# Building a Minibinder Against a Sigma-54 Factor Interaction Domain

The target is a Sigma-54 factor interaction domain-containing protein from Acidobacteriota.

Target sequence: MKHLLETISERRVDVERFRSSCRRLAASRLPVNLYSARAQAQRRAATLLHGLSGRASLWEELDGRQLADDERGDRASLLLGGATGGVALPIKHGIGLLAAAGTGTLFITNIEKLSPAAQRVLTRIVETGRYTPVGDPFPRPVACRIITVTQRPLVRLVPHFIVEWNLAQTLGSISLAAERVIEALKEEELLESHPSRFAVAS

Starting binder sequence: DDDEEDDIEFFKSLIIDLYYELFLELAEKLIKKAGKGAINLVKKMLKAFDKLKKKGKYKEIVKVISKLYKILKKAREKAKK

Structure prediction before any mutation:
Amino acid sequence: MKHLLETISERRVDVERFRSSCRRLAASRLPVNLYSARAQAQRRAATLLHGLSGRASLWEELDGRQLADDERGDRASLLLGGATGGVALPIKHGIGLLAAAGTGTLFITNIEKLSPAAQRVLTRIVETGRYTPVGDPFPRPVACRIITVTQRPLVRLVPHFIVEWNLAQTLGSISLAAERVIEALKEEELLESHPSRFAVAS
Amino acid sequence: DDDEEDDIEFFKSLIIDLYYELFLELAEKLIKKAGKGAINLVKKMLKAFDKLKKKGKYKEIVKVISKLYKILKKAREKAKK
Repeated sequence: MKHLLETISERRVDVERFRSSCRRLAASRLPVNLYSARAQAQRRAATLLHGLSGRASLWEELDGRQLADDERGDRASLLLGGATGGVALPIKHGIGLLAAAGTGTLFITNIEKLSPAAQRVLTRIVETGRYTPVGDPFPRPVACRIITVTQRPLVRLVPHFIVEWNLAQTLGSISLAAERVIEALKEEELLESHPSRFAVAS
Repeated sequence: DDDEEDDIEFFKSLIIDLYYELFLELAEKLIKKAGKGAINLVKKMLKAFDKLKKKGKYKEIVKVISKLYKILKKAREKAKK
């Protein structure tokens, strides 16, 4: 009985710590990896972090499959943007997803599908906090927050060389179960999105 | 900033067993690639991992894994030739 009560008490403290740390995480710019077997939970947890961030509402998505067969990095302008003029690169995305996300969120799905070249580009972006649009001489700060989603923690993809360790460390050093994030933050979202709900009850 | 550092260490503590499993899997692959010569190195690195875990020094654990990963990557590249 005494040992069980101590275990329950320690578990309750851990839950409270997780909730408070998760709320602070929502407001931070730290990269986060959210994992769940359920894609719906992955997205729900990501939108909770985004909605509670207190920053711009901008939301851009990168599906890693868009850069899967990009061994030369020719499609890097999707992420980085391209400078106008001089190069036969398509400028179909203009400013690129990093710039389009602004101070909001870049949400990355299927990160395991990124080519090795695309993984190196993304790793460098996160490590330096800067990116250089294709054909542009001047680096720019990464202003957006990067959230990645996977079925399992991003580090679990490293032993099979699907994802490089440096990428897993830059984007997955904080890896959280999506369901746990949802439980920690769902009530906070309700309070912020429906303040009239408390006025009606009073 | 101290709250952010504390939160990072807390979140890493929640997945420390995943880091341990990652270490063991990388170590197993290295032993398969490099043979008996890698066993003493892996044992030494495992002892370092265990000491750092008890002290809660997760940044240093990441450095141990990084070193093991680099060694394995080099061994894998040699095997391709």

The structures and binding effects described here are plausible, but all of them are computed and none has been measured.

## K12Q

The first substitution replaces a lysine on the binder's helix 1 with glutamine. In the template, K12 makes only a marginal contact with the target's S173, and its positive charge has no partner there.

Predicted binding is stronger, so K12Q enters the template. Q12 has no lasting contact with the target, so the contacts don't explain the gain. One possible reason is that glutamine stays polar while removing an unpaired charge.

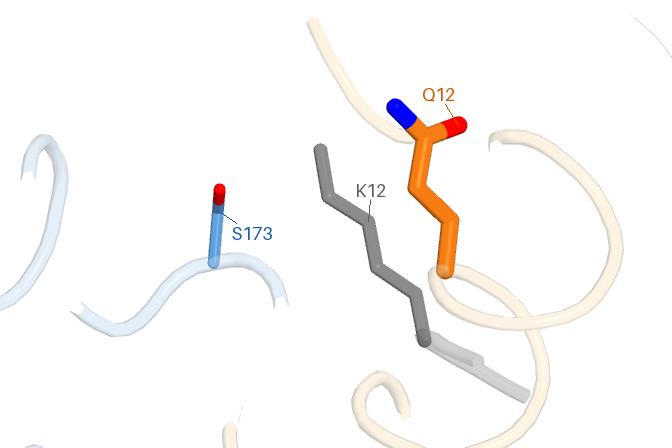
K12Q, with the old side chain in gray, the new one in orange and the target's S173 in blue. Here and below, any dashes link polar atoms that lie close in one sampled model; the discussion ignores those that don't recur across predictions.

## L14T + L22F

Both positions are on the binder's helix 1. L14 rests against the target's F18, while L22, two turns further along, touches the target's V158, P159 and W165. The variant puts a small, polar threonine at 14 and a large aromatic ring at 22.

Predicted binding is weaker, and the template stays as it was. T14 loses F18 altogether, whereas F22 keeps all three of the old contacts and adds V155. The lost greasy contact at 14 may be what costs the variant, but the two substitutions are never separated.

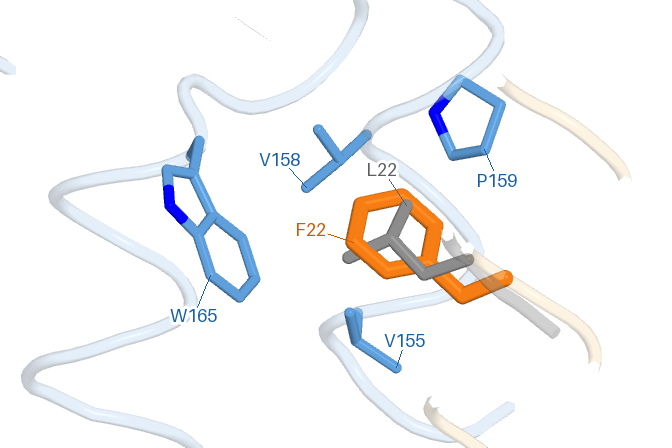
L22F, with the target's V155, V158, P159 and W165 in blue.

## D6E

D6 lies near the start of helix 1, where its backbone hydrogen-bonds to the target's R17. Glutamate keeps the negative charge and lengthens the side chain.

Predicted binding is essentially unchanged, and D6 stays. The hydrogen bond to R17 survives, as might be expected of one made by the backbone rather than the side chain. Nearby, the binder's D3 gains a contact with the target's R24, with no visible benefit.

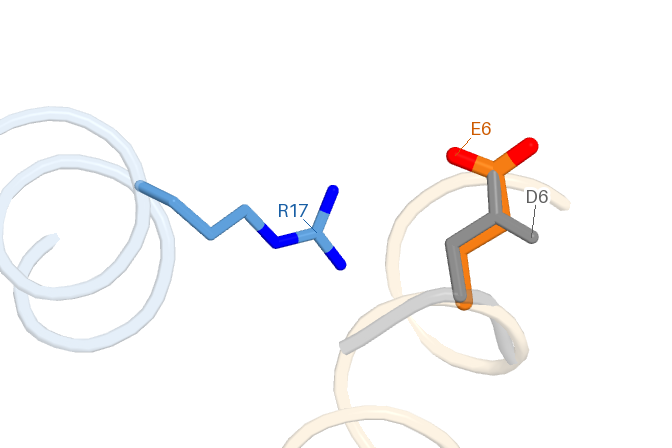
D6E, with the target's R17 in blue.

## K29I + I65L

This variant changes two helices at once. K29, late in helix 1, lies along the target's P159, and I65, on helix 3, rests against the target's W165. The first substitution trades a charged chain for a greasy one; the second swaps one greasy side chain for another of the same size.

The predicted binding holds level, and neither substitution is kept. I29 still touches P159 and L65 still touches W165, though the binder's V62 loses its own contact with W165. With both main contacts preserved, a flat result is unsurprising.

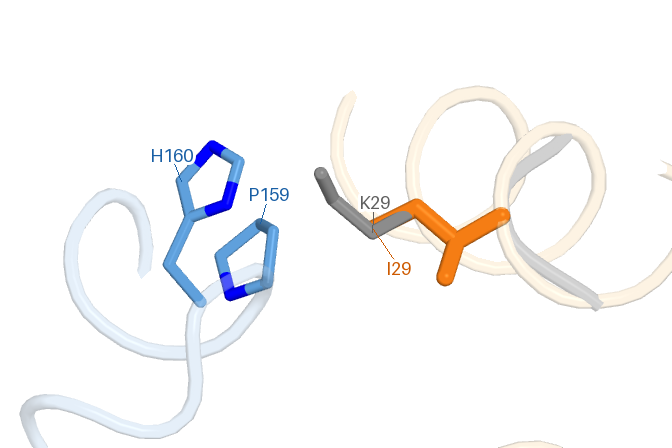
K29I, with the target's P159 and H160 in blue.

## F10I

F10, on helix 1, contacts the target's R17, F18 and S21. Isoleucine is also greasy, but it is smaller and has no aromatic ring.

There is little to choose between this variant and the template in predicted binding, so F10 remains. I10 keeps only R17, probably because it is the smaller side chain. Elsewhere, the binder's D6 loses its backbone hydrogen bond to R17 and V62 loses W165, while D3 gains R24 and Y69 gains a hydrogen bond to the target's E164. These gains and losses may offset one another.

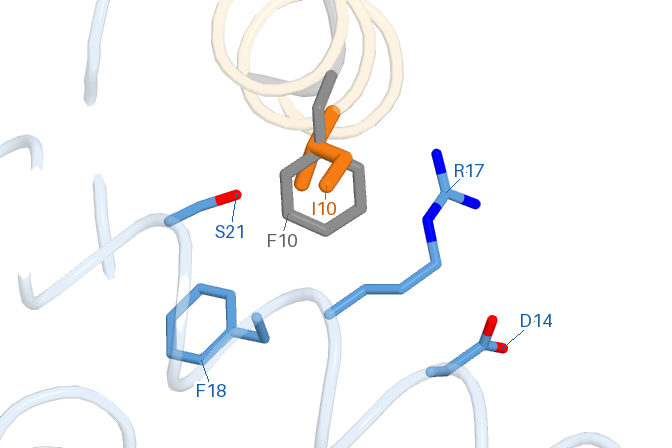
F10I, with the target's D14, R17, F18 and S21 in blue.

## F10I + E25D

The same isoleucine now comes with a second substitution. E25, further down helix 1, touches the target's P159; aspartate has the same charge on a shorter side chain.

Predicted binding again barely moves, and the template is retained. I10 is once more left with only R17. D25 keeps P159 and forms a salt bridge with the target's R156, a natural pairing of opposite charges, yet the prediction shows no net benefit. The binder also loses D6's backbone hydrogen bond to R17 and I8's contact with the target's L30, which may cancel the gain.

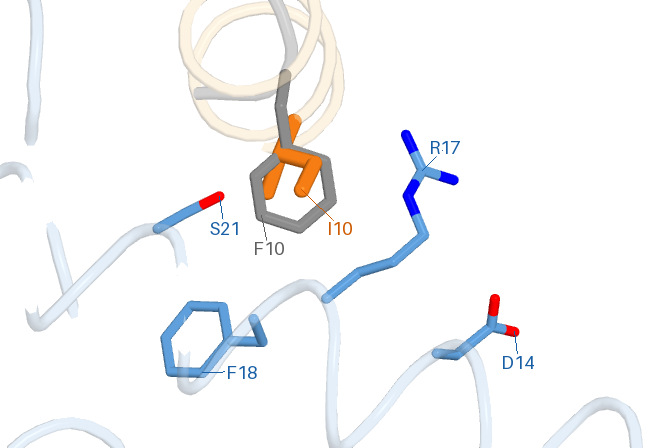
F10I in the variant that also carries E25D, with the target's D14, R17, F18 and S21 in blue.

## I15M + L22V

I15, in the middle of helix 1, touches the target's S173. L22 still contacts V158, P159 and W165. Methionine is longer and more flexible than isoleucine, while valine is smaller than leucine.

Predicted binding is stronger, and both substitutions join the template. M15 now reaches V155, S173 and S175 on the target. V22 gives up V158 and W165 but touches V155 and R156 as well as P159. The binder's S66 exchanges its hydrogen bond to W165 for a looser packing contact. Methionine's extra reach is a plausible contributor, though the pair can't be divided.

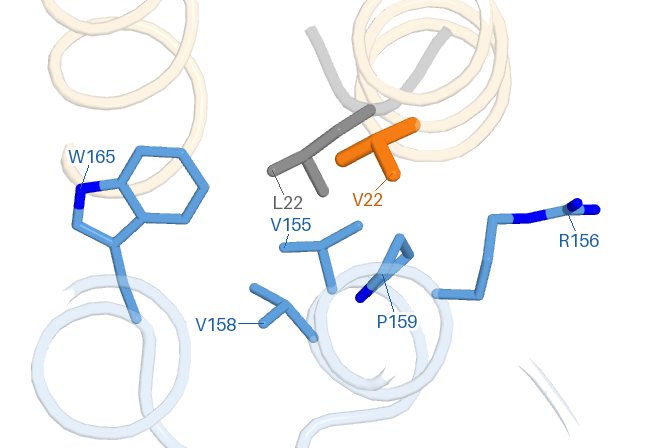
L22V, with the target's V155, R156, V158, P159 and W165 in blue.

## F10Y

Position 10 returns, this time with tyrosine, which keeps the aromatic ring of F10 and adds a hydroxyl group. The phenylalanine contacts the target's R17, F18 and S21.

Predicted binding is about the same, and the template doesn't change. Y10 holds all three contacts, and the binder's M15 picks up the target's I174. Since the ring is preserved, it makes sense that little is lost; the hydroxyl brings no clear gain.

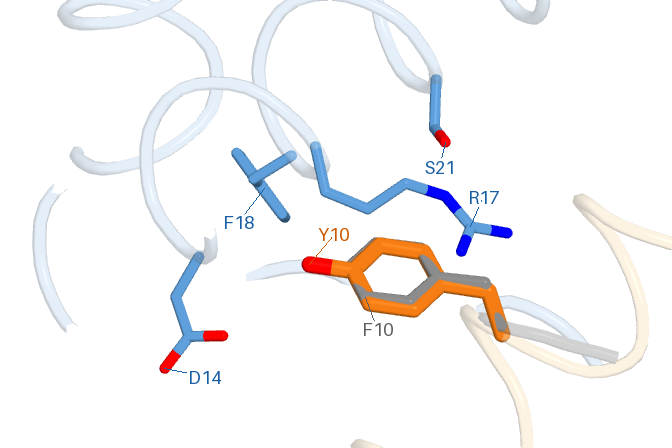
F10Y, with the target's D14, R17, F18 and S21 in blue.

## L18V

L18 sits one turn after M15 on helix 1 and touches the target's P153. Valine is greasy too, but shorter.

The change leaves predicted binding roughly where it was, and L18 stays. V18 keeps P153 and also meets R156. On helix 3, the binder's Y69 and K73 gain a hydrogen bond and a salt bridge to the target's E164, while M15 loses S173. Position 18 seems to accept either greasy side chain.

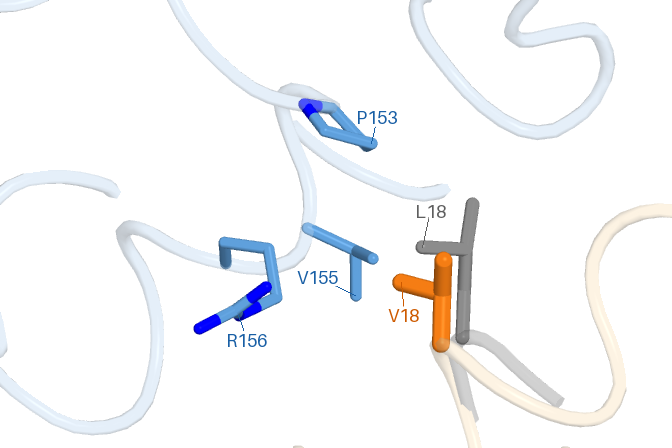
L18V, with the target's P153, V155 and R156 in blue.

## V22L + V62W

V22 touches the target's V155, R156 and P159. V62, on helix 3, has only a faint contact with the target's W165 and Q169. Here leucine returns at 22, and the bulkiest natural side chain goes in at 62.

Predicted binding is far weaker, and the template stands. Yet the contacts look healthy: L22 meets P159 and W165, W62 meets W165, Q169 and S173, and M15 gains I174. They don't explain the drop. Tryptophan's bulk may carry a cost that a contact list can't show, but this variant alone can't place the blame.

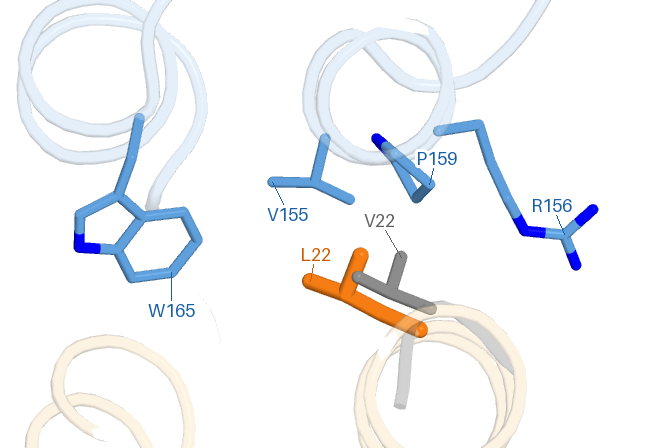
V22L in the variant that also carries V62W, with the target's V155, R156, P159 and W165 in blue.

## V22E

Now position 22 changes by itself, from a greasy valine touching V155, R156 and P159 to a negatively charged glutamate.

Predicted binding is weaker, so valine is kept. E22 does form a salt bridge with the target's R156, but the binder also settles differently on the target, so a contact-by-contact comparison means little. A likely reason is that a charged group is a poor replacement for a greasy one beside V155 and P159.

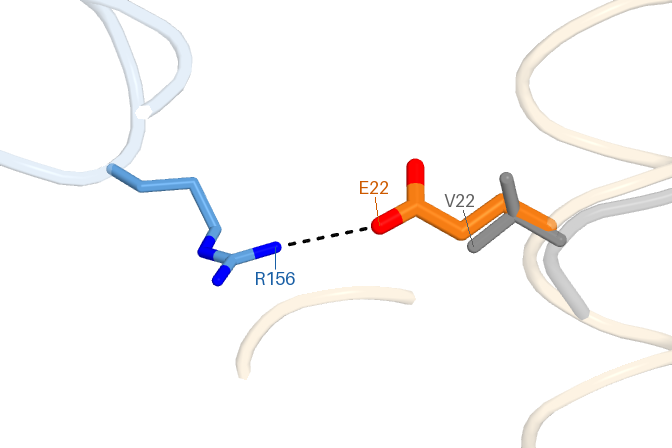
V22E, with the old binder laid onto the new pose and the target's R156 in blue.

## D6Y

In the current template, D6 has only a slight contact with the target's R17. Tyrosine removes the negative charge and brings a large aromatic side chain.

Predicted binding is much the same, and D6 remains. Y6 both hydrogen-bonds to R17 and packs against it, and D3 gains R24, while the binder's F11 loses the target's C22. The new contacts may simply make up for the lost charge next to an arginine.

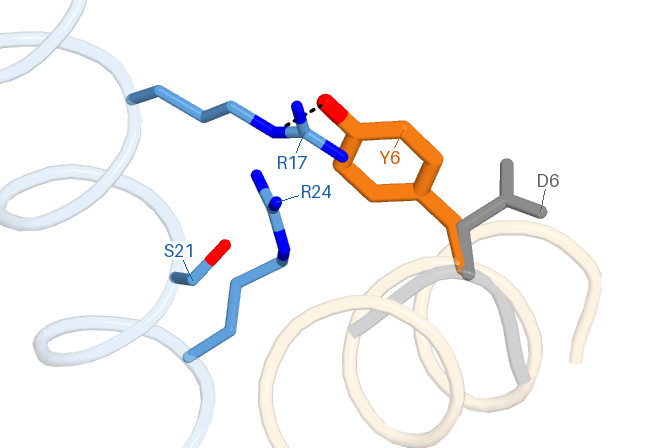
D6Y, with the target's R17, S21 and R24 in blue.

## F10Y + F11L + E25K

Three helix 1 positions change together. F10 contacts the target's R17, F18 and S21; F11 contacts S21, C22, L25, I174 and L176; E25 touches P159 and forms a salt bridge with R156. Tyrosine, leucine and lysine replace them.

Predicted binding is stronger, and all three substitutions are carried forward. Y10 keeps R17 and F18, L11 meets F18, S21, L25 and I174, and K25 keeps only P159. The binder's E4 and I8 both gain R24. F10Y alone was neutral on the previous template, which points toward the other two or the combination. Lysine avoids no clash of charge here, since R156 is also positive, so the lost salt bridge evidently isn't essential.

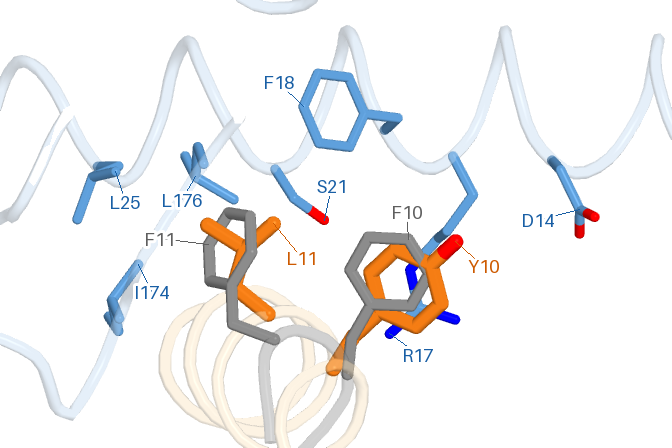
F10Y and F11L, with the target's D14, R17, F18, S21, L25, I174 and L176 in blue.

## V22L

This variant tests leucine at 22 without any partner. V22 now touches the target's V155 and P159.

Predicted binding is practically unchanged, and valine stays. L22 trades V155 for V158 and W165 while keeping P159, and I8 loses R24. Both side chains are greasy and find partners here. The result also suggests that tryptophan at 62 caused most of the earlier large drop, although the template has changed since then.

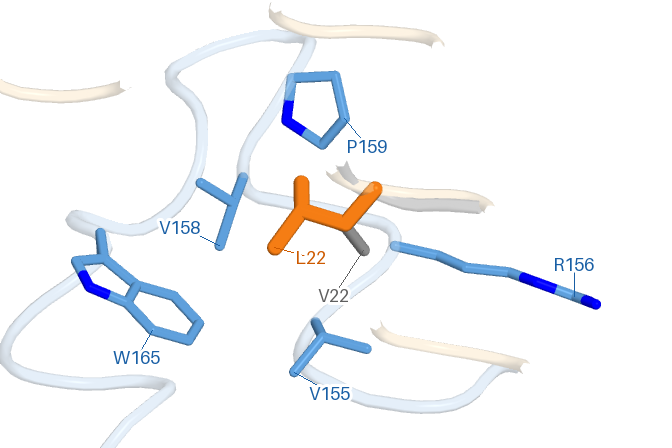
V22L, with the target's V155, R156, V158, P159 and W165 in blue.

## K25M + L26E

K25 and L26 are neighbors on helix 1, and both touch the target's P159. The variant makes 25 greasy and 26 negatively charged.

Predicted binding is far weaker, and the template is kept. Both new side chains still touch P159, and the binder's K29 gains a hydrogen bond to that proline's backbone. M15, however, loses V155, and I8 loses R24. Placing a charge where leucine met a nonpolar proline is a plausible cause, but the two substitutions aren't separated.

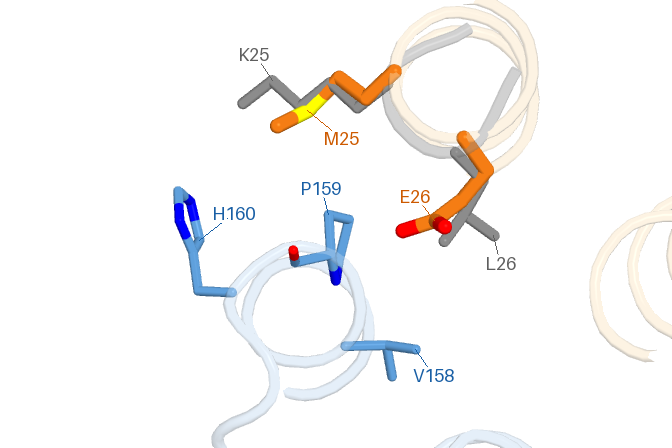
K25M and L26E, with the target's V158, P159 and H160 in blue.

## The design that results

The best design overall carries K12Q, F10Y, F11L, I15M, L22V and E25K. Its predicted binding is far stronger than that of the starting design.

Final binder sequence: DDDEEDDIEYLQSLMIDLYYEVFLKLAEKLIKKAGKGAINLVKKMLKAFDKLKKKGKYKEIVKVISKLYKILKKAREKAKK

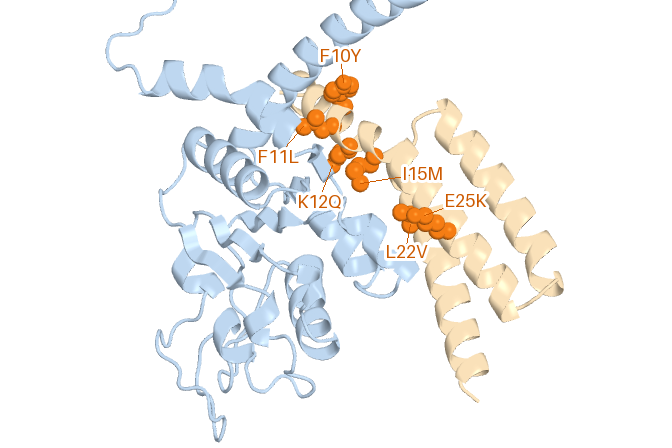
The whole final complex, with the target in pale blue, the binder in pale orange and the side chains that differ from the start as orange spheres.

## What this target wants from a binder

The predictions favor a binder whose helix 1 does most of the work, with helix 3 supporting it. At the start of helix 1, acidic residues suit the target's R17 and R24. D7 forms salt bridges with both, though it was never varied; position 6 tolerates aspartate, glutamate or tyrosine.

Along the middle of helix 1, greasy side chains are favored. Leucine at 11 and methionine at 15 both arrived in improved combinations, so their separate shares are unknown. Leucine at 14 faces F18, and a polar replacement there belonged to a weaker pair. Position 10 accepts phenylalanine, tyrosine or isoleucine, and 18 accepts leucine or valine.

Near V155 and P159, position 22 calls for a modest greasy side chain: valine and leucine are predicted to be equivalent in the latest template, while glutamate is worse even with a salt bridge. Position 25 is permissive about charge, but a charge at 26 is best avoided, with the caution that it was tested only alongside K25M.

On helix 3, Y69 and K73 address the target's E164, while I65 and S66 meet W165. Tryptophan at 62 looks risky. The broader lesson is that added contacts, even salt bridges, don't guarantee stronger predicted binding.